The target is the dihydrolipoyllysine-residue acetyltransferase component of a bacterial pyruvate dehydrogenase complex.

Target sequence: MKVEVLLPQWGMGMSEGTITSWLKKVGDRVQEDEPLAEIEAEKATQELESPAAGTLAEILVEEGQETKVRTVIAIIETD

Starting antibody Fv, numbered sequentially along its heavy (H:) and light (L:) chains: VH: EVQLVESGGGLVQPGGSLRLSCAASGYTISTHRMNWVRQAPGKGLEWMGWIHAIFDQTIYADSVKGRFTFSLDTSKSTAYLQMNSLRAEDTAVYYCARASDYFGLRYWGQGTLVTVSS VL: DIQMTQSPSSLSASVGDRVTITCKASQNVNKFLAWYQQKPGKAPKALIYSASRLQSGVPYRFSGSGSGTDFTLTISSLQPEDFATYYCQQYDSDPYTFGQGTKVEIK

Co-folded model of the target and the binder:
């Protein structure tokens, strides 16, 4: 089963964020709530946590690319 | 495991003030929105707003804006709800709940009862 | 503000029945829709997130469907412990809003 990882909207005025670092690679096993990436938004950086346990199957947005909130940025394959 | 425990509820007179606490464990309190939700006796759930420490942002529902204040003490892993100018219609069970864009309000405390009455 | 309207407001059903509760949003909330169960005297319990995803530990007889404005919670075979009030909630945009609740009574 595929779970889409979205760029989160943490703040009310947040329209974009930038992935400053991917903390996992395609093929890595991840747990629910495990950090996947660091995201910079509104002059703060926070870790994005995995929504599901599984395998990080795809990374769709590169580091340094300003990206709209709720854009699909990665795919987790569960089972 | 994530746990949330509210405290500080009780009986208070109209016009009074009360501070509720939400002790969080099993995660770093600053990483997620902390929501407050209340439920008047026999009524539905009413979202009151949220606070997110890292982005220093709070959002209040219109029903509590100006009278209620959310805060966090990250060193104590505790969220606070300061209630001022309390009214009879503020009588409710007050819950804290952790949210994310993905899970909604996944983790809830047990609630604490606030009764506003003469 | 986005209004969330549940139907029905209450229902009675027998053990083993298929129960369907609907939730309609006044504007598009994409898939940012959750369902909660609340038993008398207890805190709400999360059942469904992202319209259709089961929260951990929730029995498989619960399922959610829909996107946009029309959402459904289904209990495939009602059990005695499913007597509760069910709430939908959108978390697409602030202010987050709950439906008015649906009380499910077992007969």

Every structure and every effect on binding described here came from a computer prediction, and none was measured.

## Variant 1: H:R106Q

H:Arg106, in CDR-H3, formed a salt bridge with the target's Glu32. The H:R106Q variant showed essentially unchanged predicted binding, so the starting design stayed. Glutamine still hydrogen-bonded to Glu32, which suggested that a positive charge was dispensable here.

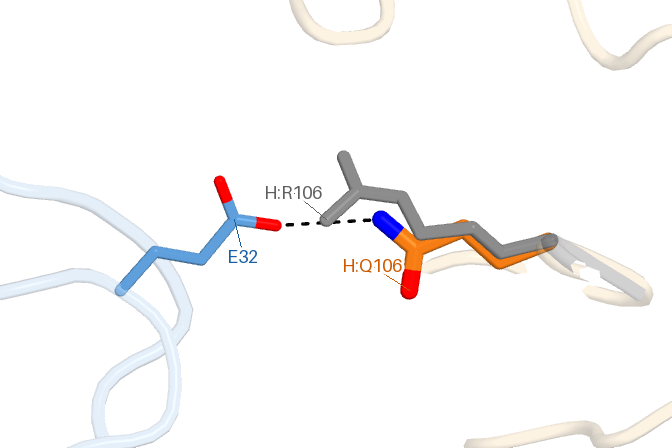
H:R106Q beside the target's Glu32, with the old side chain gray, the new one orange and target residues blue. Dashes in these pictures mark polar contacts in a single prediction; the text counts only contacts that most of the models share.

## Variant 2: H:F55K

H:Phe55, in CDR-H2, lay against the target's Trp10 and Ala41. Swapped into the starting design, H:F55K impaired predicted binding and was dropped. The variant could not be placed reliably on the target, so its contacts were unknown. A charged side chain was probably a poor match for this nonpolar patch.

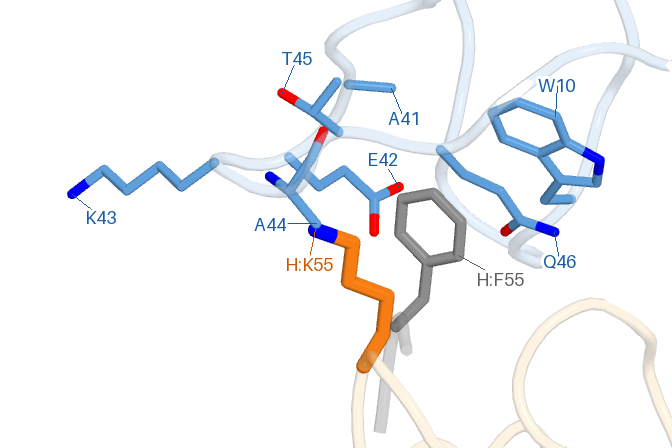
H:F55K laid onto the earlier design's pose, near the target's Trp10 and Ala41 through Gln46.

## Variant 3: H:I54N

Next door, H:Ile54 rested against the target's Gln46. Once H:I54N was made, the binder was predicted to grip more tightly, and this became the best design so far. Asparagine hydrogen-bonded to Gln46, plausibly satisfying a polar group that isoleucine could only cover. H:Phe55 also reached the target's Met14, and L:Lys31 gained a salt bridge with its Glu4.

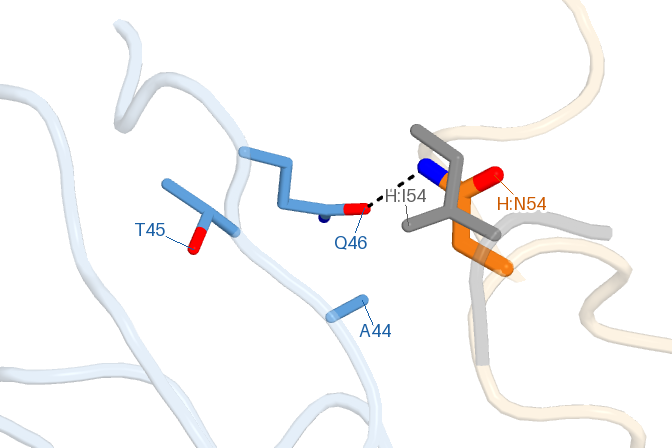
H:I54N with the target's Ala44, Thr45 and Gln46.

## Variant 4: H:N54E

H:N54E replaced the asparagine that now hydrogen-bonded to the target's Gln46. The predicted effect was unfavorable, and asparagine stayed. Glutamate touched Gln46 without the hydrogen bond, and H:Phe55 lost contact with the target's Ala44. Polarity alone did not seem enough: glutamate is longer, and its carboxylate normally can only accept hydrogen bonds, whereas an amide can also donate them.

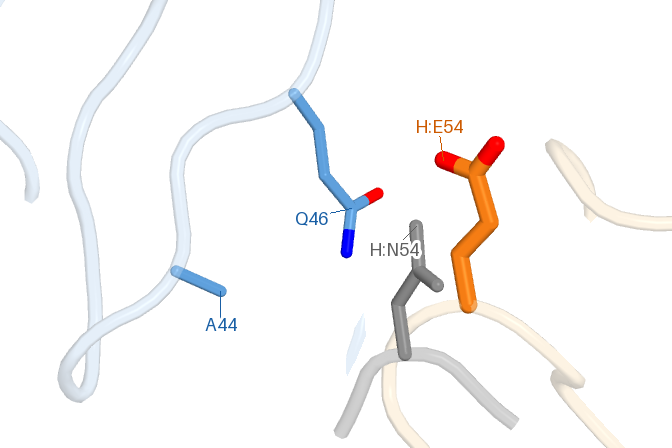
H:N54E with the target's Ala44 and Gln46.

## Variant 5: L:D92E

L:Asp92, in CDR-L3, held the target's Arg70 through a salt bridge and a hydrogen bond from its own backbone. With L:D92E, the binder was expected to bind about as tightly as the best design so far, and the edit was not kept. Both interactions survived, so either acid apparently suited the flexible arginine. The bridge from L:Lys31 to Glu4 disappeared at no evident cost.

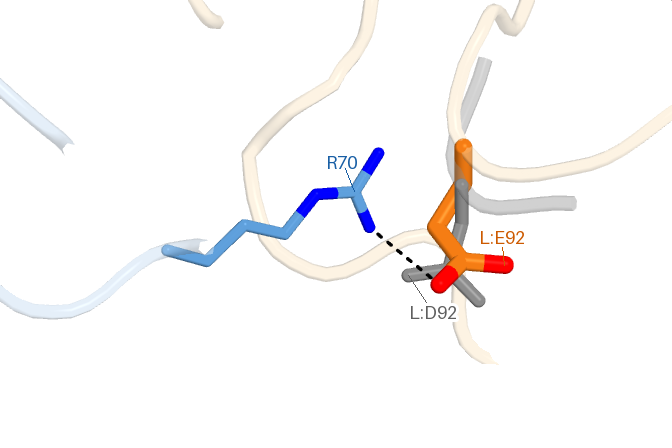
L:D92E with the target's Arg70.

## Variant 6: L:D94E

L:Asp94, in the same loop, only grazed the target's Met12. In the L:D94E variant, predicted recognition of the target was intact but no better, so aspartate stayed. The longer side chain made fuller contact with Met12. Losses elsewhere may have offset this: H:Phe55 left the target's Gly11 and Met14, and H:Arg98 lost its salt bridge with Asp33.

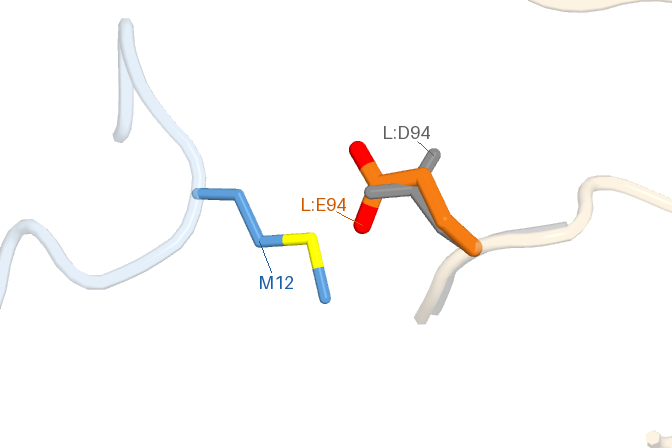
L:D94E with the target's Met12.

## Variant 7: H:R106Q

H:R106Q was tried again, now alongside H:Asn54, with the arginine still bridging to the target's Glu32. The variant showed about the same computed binding as the best design so far and was set aside. As before, a neutral hydrogen bond to Glu32 seemed an adequate substitute. The bridge from L:Lys31 to Glu4 again went missing.

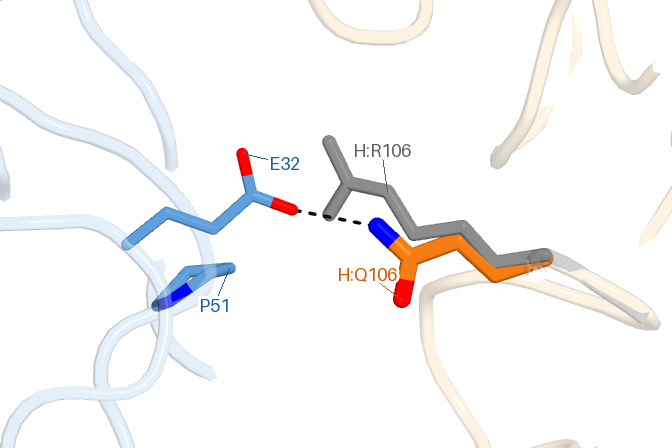
H:R106Q with the target's Glu32 and Pro51.

## Variant 8: H:R106Y

H:R106Y put an aromatic ring in place of the same arginine, the partner of the target's Glu32. Swapped into the best design so far, it did not appreciably alter predicted binding and was not kept. Tyrosine made no consistent contact with the target, and L:Lys31 lost Glu4 too. Arginine's salt bridge therefore appeared to contribute little overall, perhaps because water competes well for surface charges.

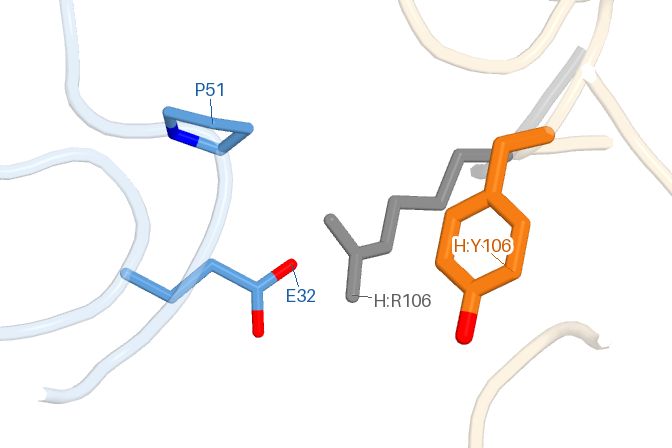
H:R106Y with the target's Glu32 and Pro51.

## Variant 9: L:D94R

L:D94R reversed the charge of the aspartate that brushed the target's Met12. Once it was made, the binder was predicted to grip far more loosely, and the edit was discarded. Arginine lay against Met12, while H:Phe55 lost Met14 and L:Lys31 lost Glu4. H:Arg106 gained a bridge to the target's Asp33, and L:Tyr49 a hydrogen bond to its Pro51 backbone.

These contacts did not explain so large a drop. Since glutamate had been tolerated, positive charge or extra bulk was the likeliest cause.

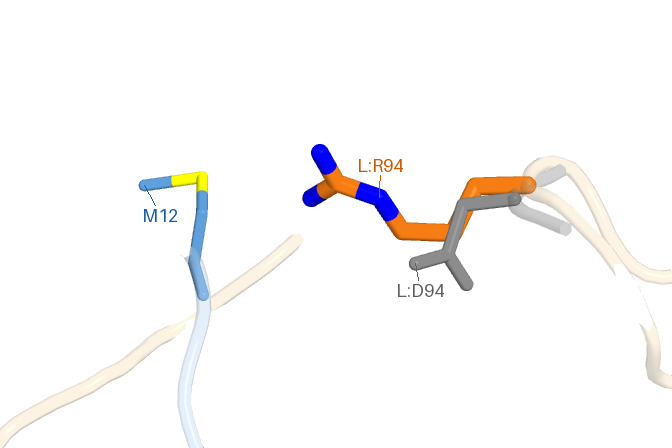
L:D94R with the target's Met12.

## Variant 10: L:F32Y

L:Phe32, in CDR-L1, sat against the target's Leu6 and Arg70. L:F32Y had no clear effect on predicted binding, and phenylalanine stayed. Tyrosine kept the same neighbors, and its hydroxyl found no partner on the target, so the shared ring probably did the work.

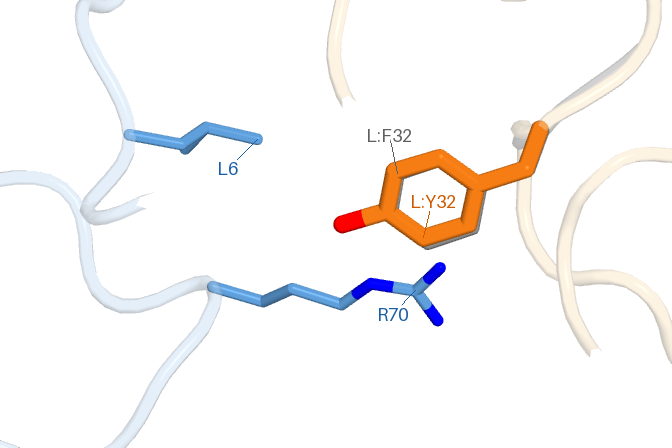
L:F32Y with the target's Leu6 and Arg70.

## Variant 11: H:R33F

H:Arg33, in CDR-H1, hydrogen-bonded to the target's backbone at Gln9 and Trp10. With H:R33F, the binder was expected to bind less tightly, so arginine was retained. Phenylalanine touched Trp10 but could not supply those bonds. Although H:Asp101 gained packing and a hydrogen bond with Trp10, H:His52 lost that residue, and H:Phe55 lost Gly11 and Met14. The ring seemed to disturb how CDR-H2 met this target loop.

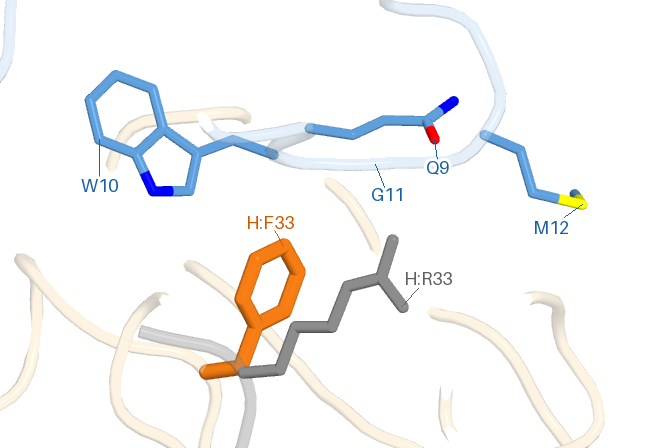
H:R33F with the target's Gln9, Trp10, Gly11 and Met12.

## Variant 12: H:R106K

H:R106K exchanged the arginine bridging to the target's Glu32 for the other long, basic side chain. Predicted recognition of the target was better, and this variant, carrying H:I54N + H:R106K, became the best design so far. Lysine kept the salt bridge, while H:Phe103 gained contact with Glu32 and H:Phe55 with the target's Lys43.

Charge alone could not explain the gain, since arginine had it too and had done no better than neutral residues. Lysine's smaller tip may have let the surrounding loop settle closer.

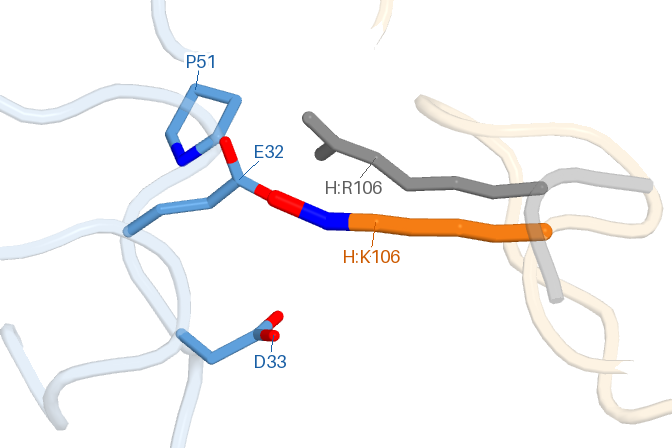
H:R106K with the target's Glu32, Asp33 and Pro51.

## Variant 13: H:T31L

H:Thr31, in CDR-H1, touched the target's Gln46 and hydrogen-bonded to it through its own backbone. The H:T31L variant showed roughly unchanged predicted binding and was not carried forward. Leucine preserved both interactions, as one might expect when the bond comes from the main chain. Elsewhere, H:Tyr107 switched its hydrogen bond from the target's Asp33 to Glu32, and H:Phe55 lost Lys43.

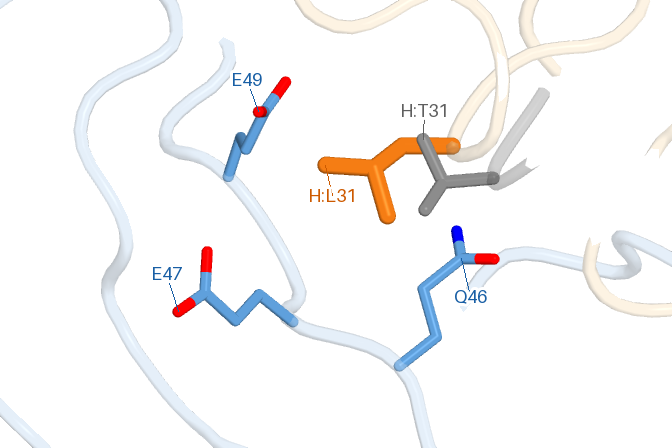
H:T31L with the target's Gln46, Glu47 and Glu49.

## Variant 14: H:R33Y

In the best design so far, H:Arg33 hydrogen-bonded to the backbone of the target's Trp10. Swapped in, H:R33Y severely impaired predicted binding and was dropped. Yet tyrosine lay against Trp10 and bonded to the backbone of both Trp10 and Gly11. H:Phe55 gained Gln46 and H:Arg98 bridged to the target's Glu49, but H:Thr31 lost its packing against Gln46.

As with phenylalanine here, H:His52 lost Trp10 and H:Phe55 lost Gly11. A rigid ring probably displaced its neighbors, and backbone hydrogen bonds did not compensate.

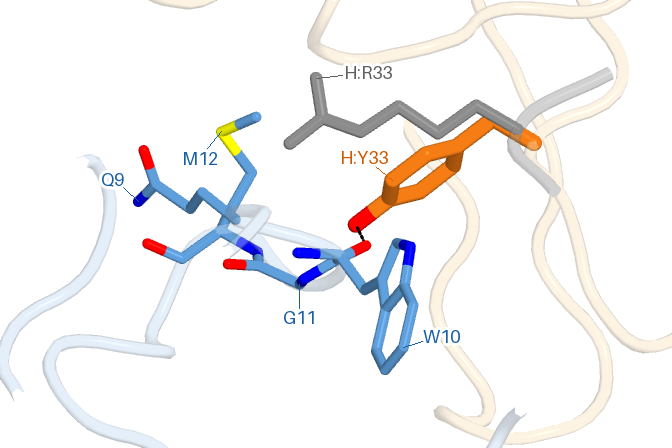
H:R33Y with the target's Gln9, Trp10, Gly11 and Met12.

## Variant 15: H:F55I

By now H:Phe55 covered the target's Trp10, Gly11, Met14, Ala41, Lys43 and Ala44. Once H:F55I was made, the binder was predicted to grip about as tightly, and phenylalanine stayed. Isoleucine touched only Trp10 and Glu42. H:Trp50 shifted from the target's Met12 to Gly11, and H:Thr31 lost its packing against Gln46. Taken with the lysine result, this suggested that a nonpolar group against Trp10 mattered more than aromaticity or breadth of contact.

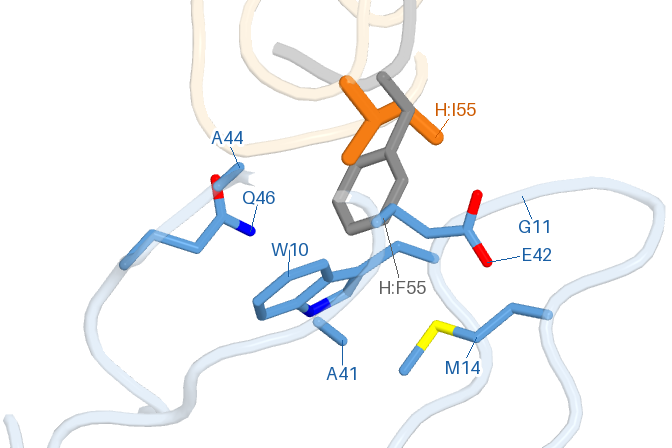
H:F55I with the target's Trp10, Gly11, Met14, Ala41, Glu42, Ala44 and Gln46.

## Variant 16: H:Y102K

H:Tyr102, in CDR-H3, nestled among the target's Val5, Leu6, Leu48 and Pro51 and hydrogen-bonded to the Leu6 backbone. H:Y102K was predicted to be strongly unfavorable and was discarded. Lysine touched Leu6 and formed a salt bridge with the target's Glu4, but gave up the backbone bond and the rest of the nonpolar patch. Among other shifts, H:His32 lost a hydrogen bond to Glu49 and H:Phe103 left Glu32. A salt bridge was probably poor payment for a ring that both covered hydrophobic surface and anchored to the backbone.

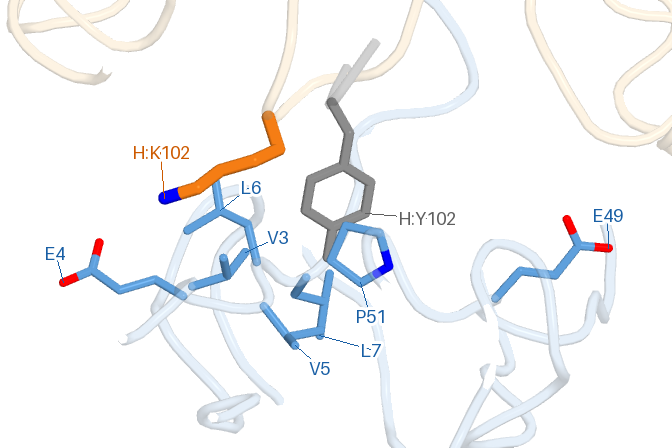
H:Y102K with the target's Val3 through Leu7, Glu49 and Pro51.

## Variant 17: H:F103N

The adjacent H:Phe103 leaned on the target's Glu32 and Pro51. With H:F103N, the binder was expected to bind far more tightly, making this the best design so far. Asparagine hydrogen-bonded to the backbone of the target's Gln9, and H:Asp101 gained a hydrogen bond to Trp10 and packing against Trp10 and Leu48.

The small polar residue seemed to let CDR-H3 reseat against the Gln9–Trp10 loop. That apparently outweighed losing the H:Thr31 packing against Gln46, the H:His32 bond to Glu49 and the H:Arg98 bridge to Asp33.

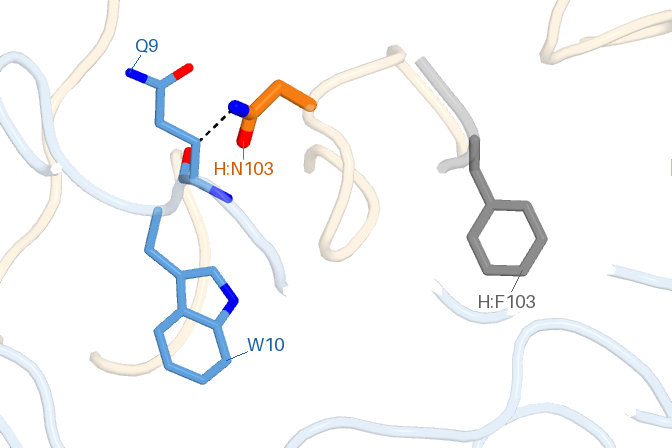
H:F103N with the target's Gln9 and Trp10, the old binder laid onto the new pose.

## The final design

The best design overall carried H:I54N + H:F103N + H:R106K. It was predicted to bind far better than the starting design, and its interface was modelled with confidence.

Final sequence: VH: EVQLVESGGGLVQPGGSLRLSCAASGYTISTHRMNWVRQAPGKGLEWMGWIHANFDQTIYADSVKGRFTFSLDTSKSTAYLQMNSLRAEDTAVYYCARASDYNGLKYWGQGTLVTVSS VL: DIQMTQSPSSLSASVGDRVTITCKASQNVNKFLAWYQQKPGKAPKALIYSASRLQSGVPYRFSGSGSGTDFTLTISSLQPEDFATYYCQQYDSDPYTFGQGTKVEIK

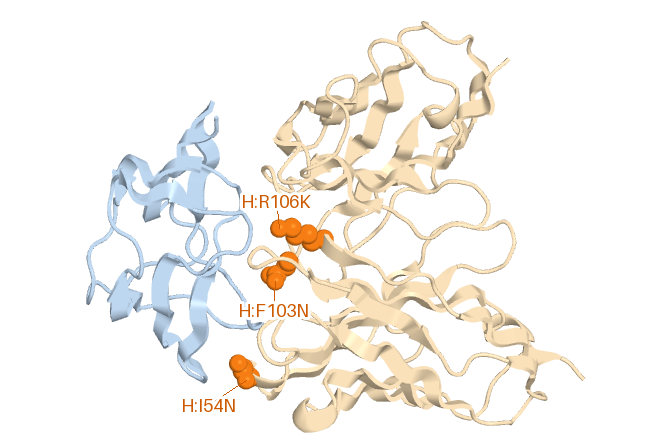
The whole final complex, with the target pale blue, the binder pale orange and the side chains that differ from the start as orange spheres.

## What the target wants

The predictions favored a close fit around the target's loop from Gln9 to Met12. That meant arginine at H:33 and asparagine at H:103 to bond to its backbone, and a nonpolar residue, phenylalanine or isoleucine, at H:55 against Trp10. They also favored tyrosine at H:102 against Leu6, asparagine at H:54 facing Gln46, and lysine at H:106, which in the final model bridged both Glu32 and Asp33.

Around the target's Arg70, either phenylalanine or tyrosine served at L:32, and either acid at L:92. L:94 likewise accepted either acid, and H:31 took threonine or leucine.

The predictions argued against aromatic rings at H:33, lysine at H:55 or H:102, glutamate at H:54 and arginine at L:94. An added salt bridge or hydrogen bond was no guarantee of tighter predicted binding, especially when it came at the expense of the packing around Trp10 or Leu6.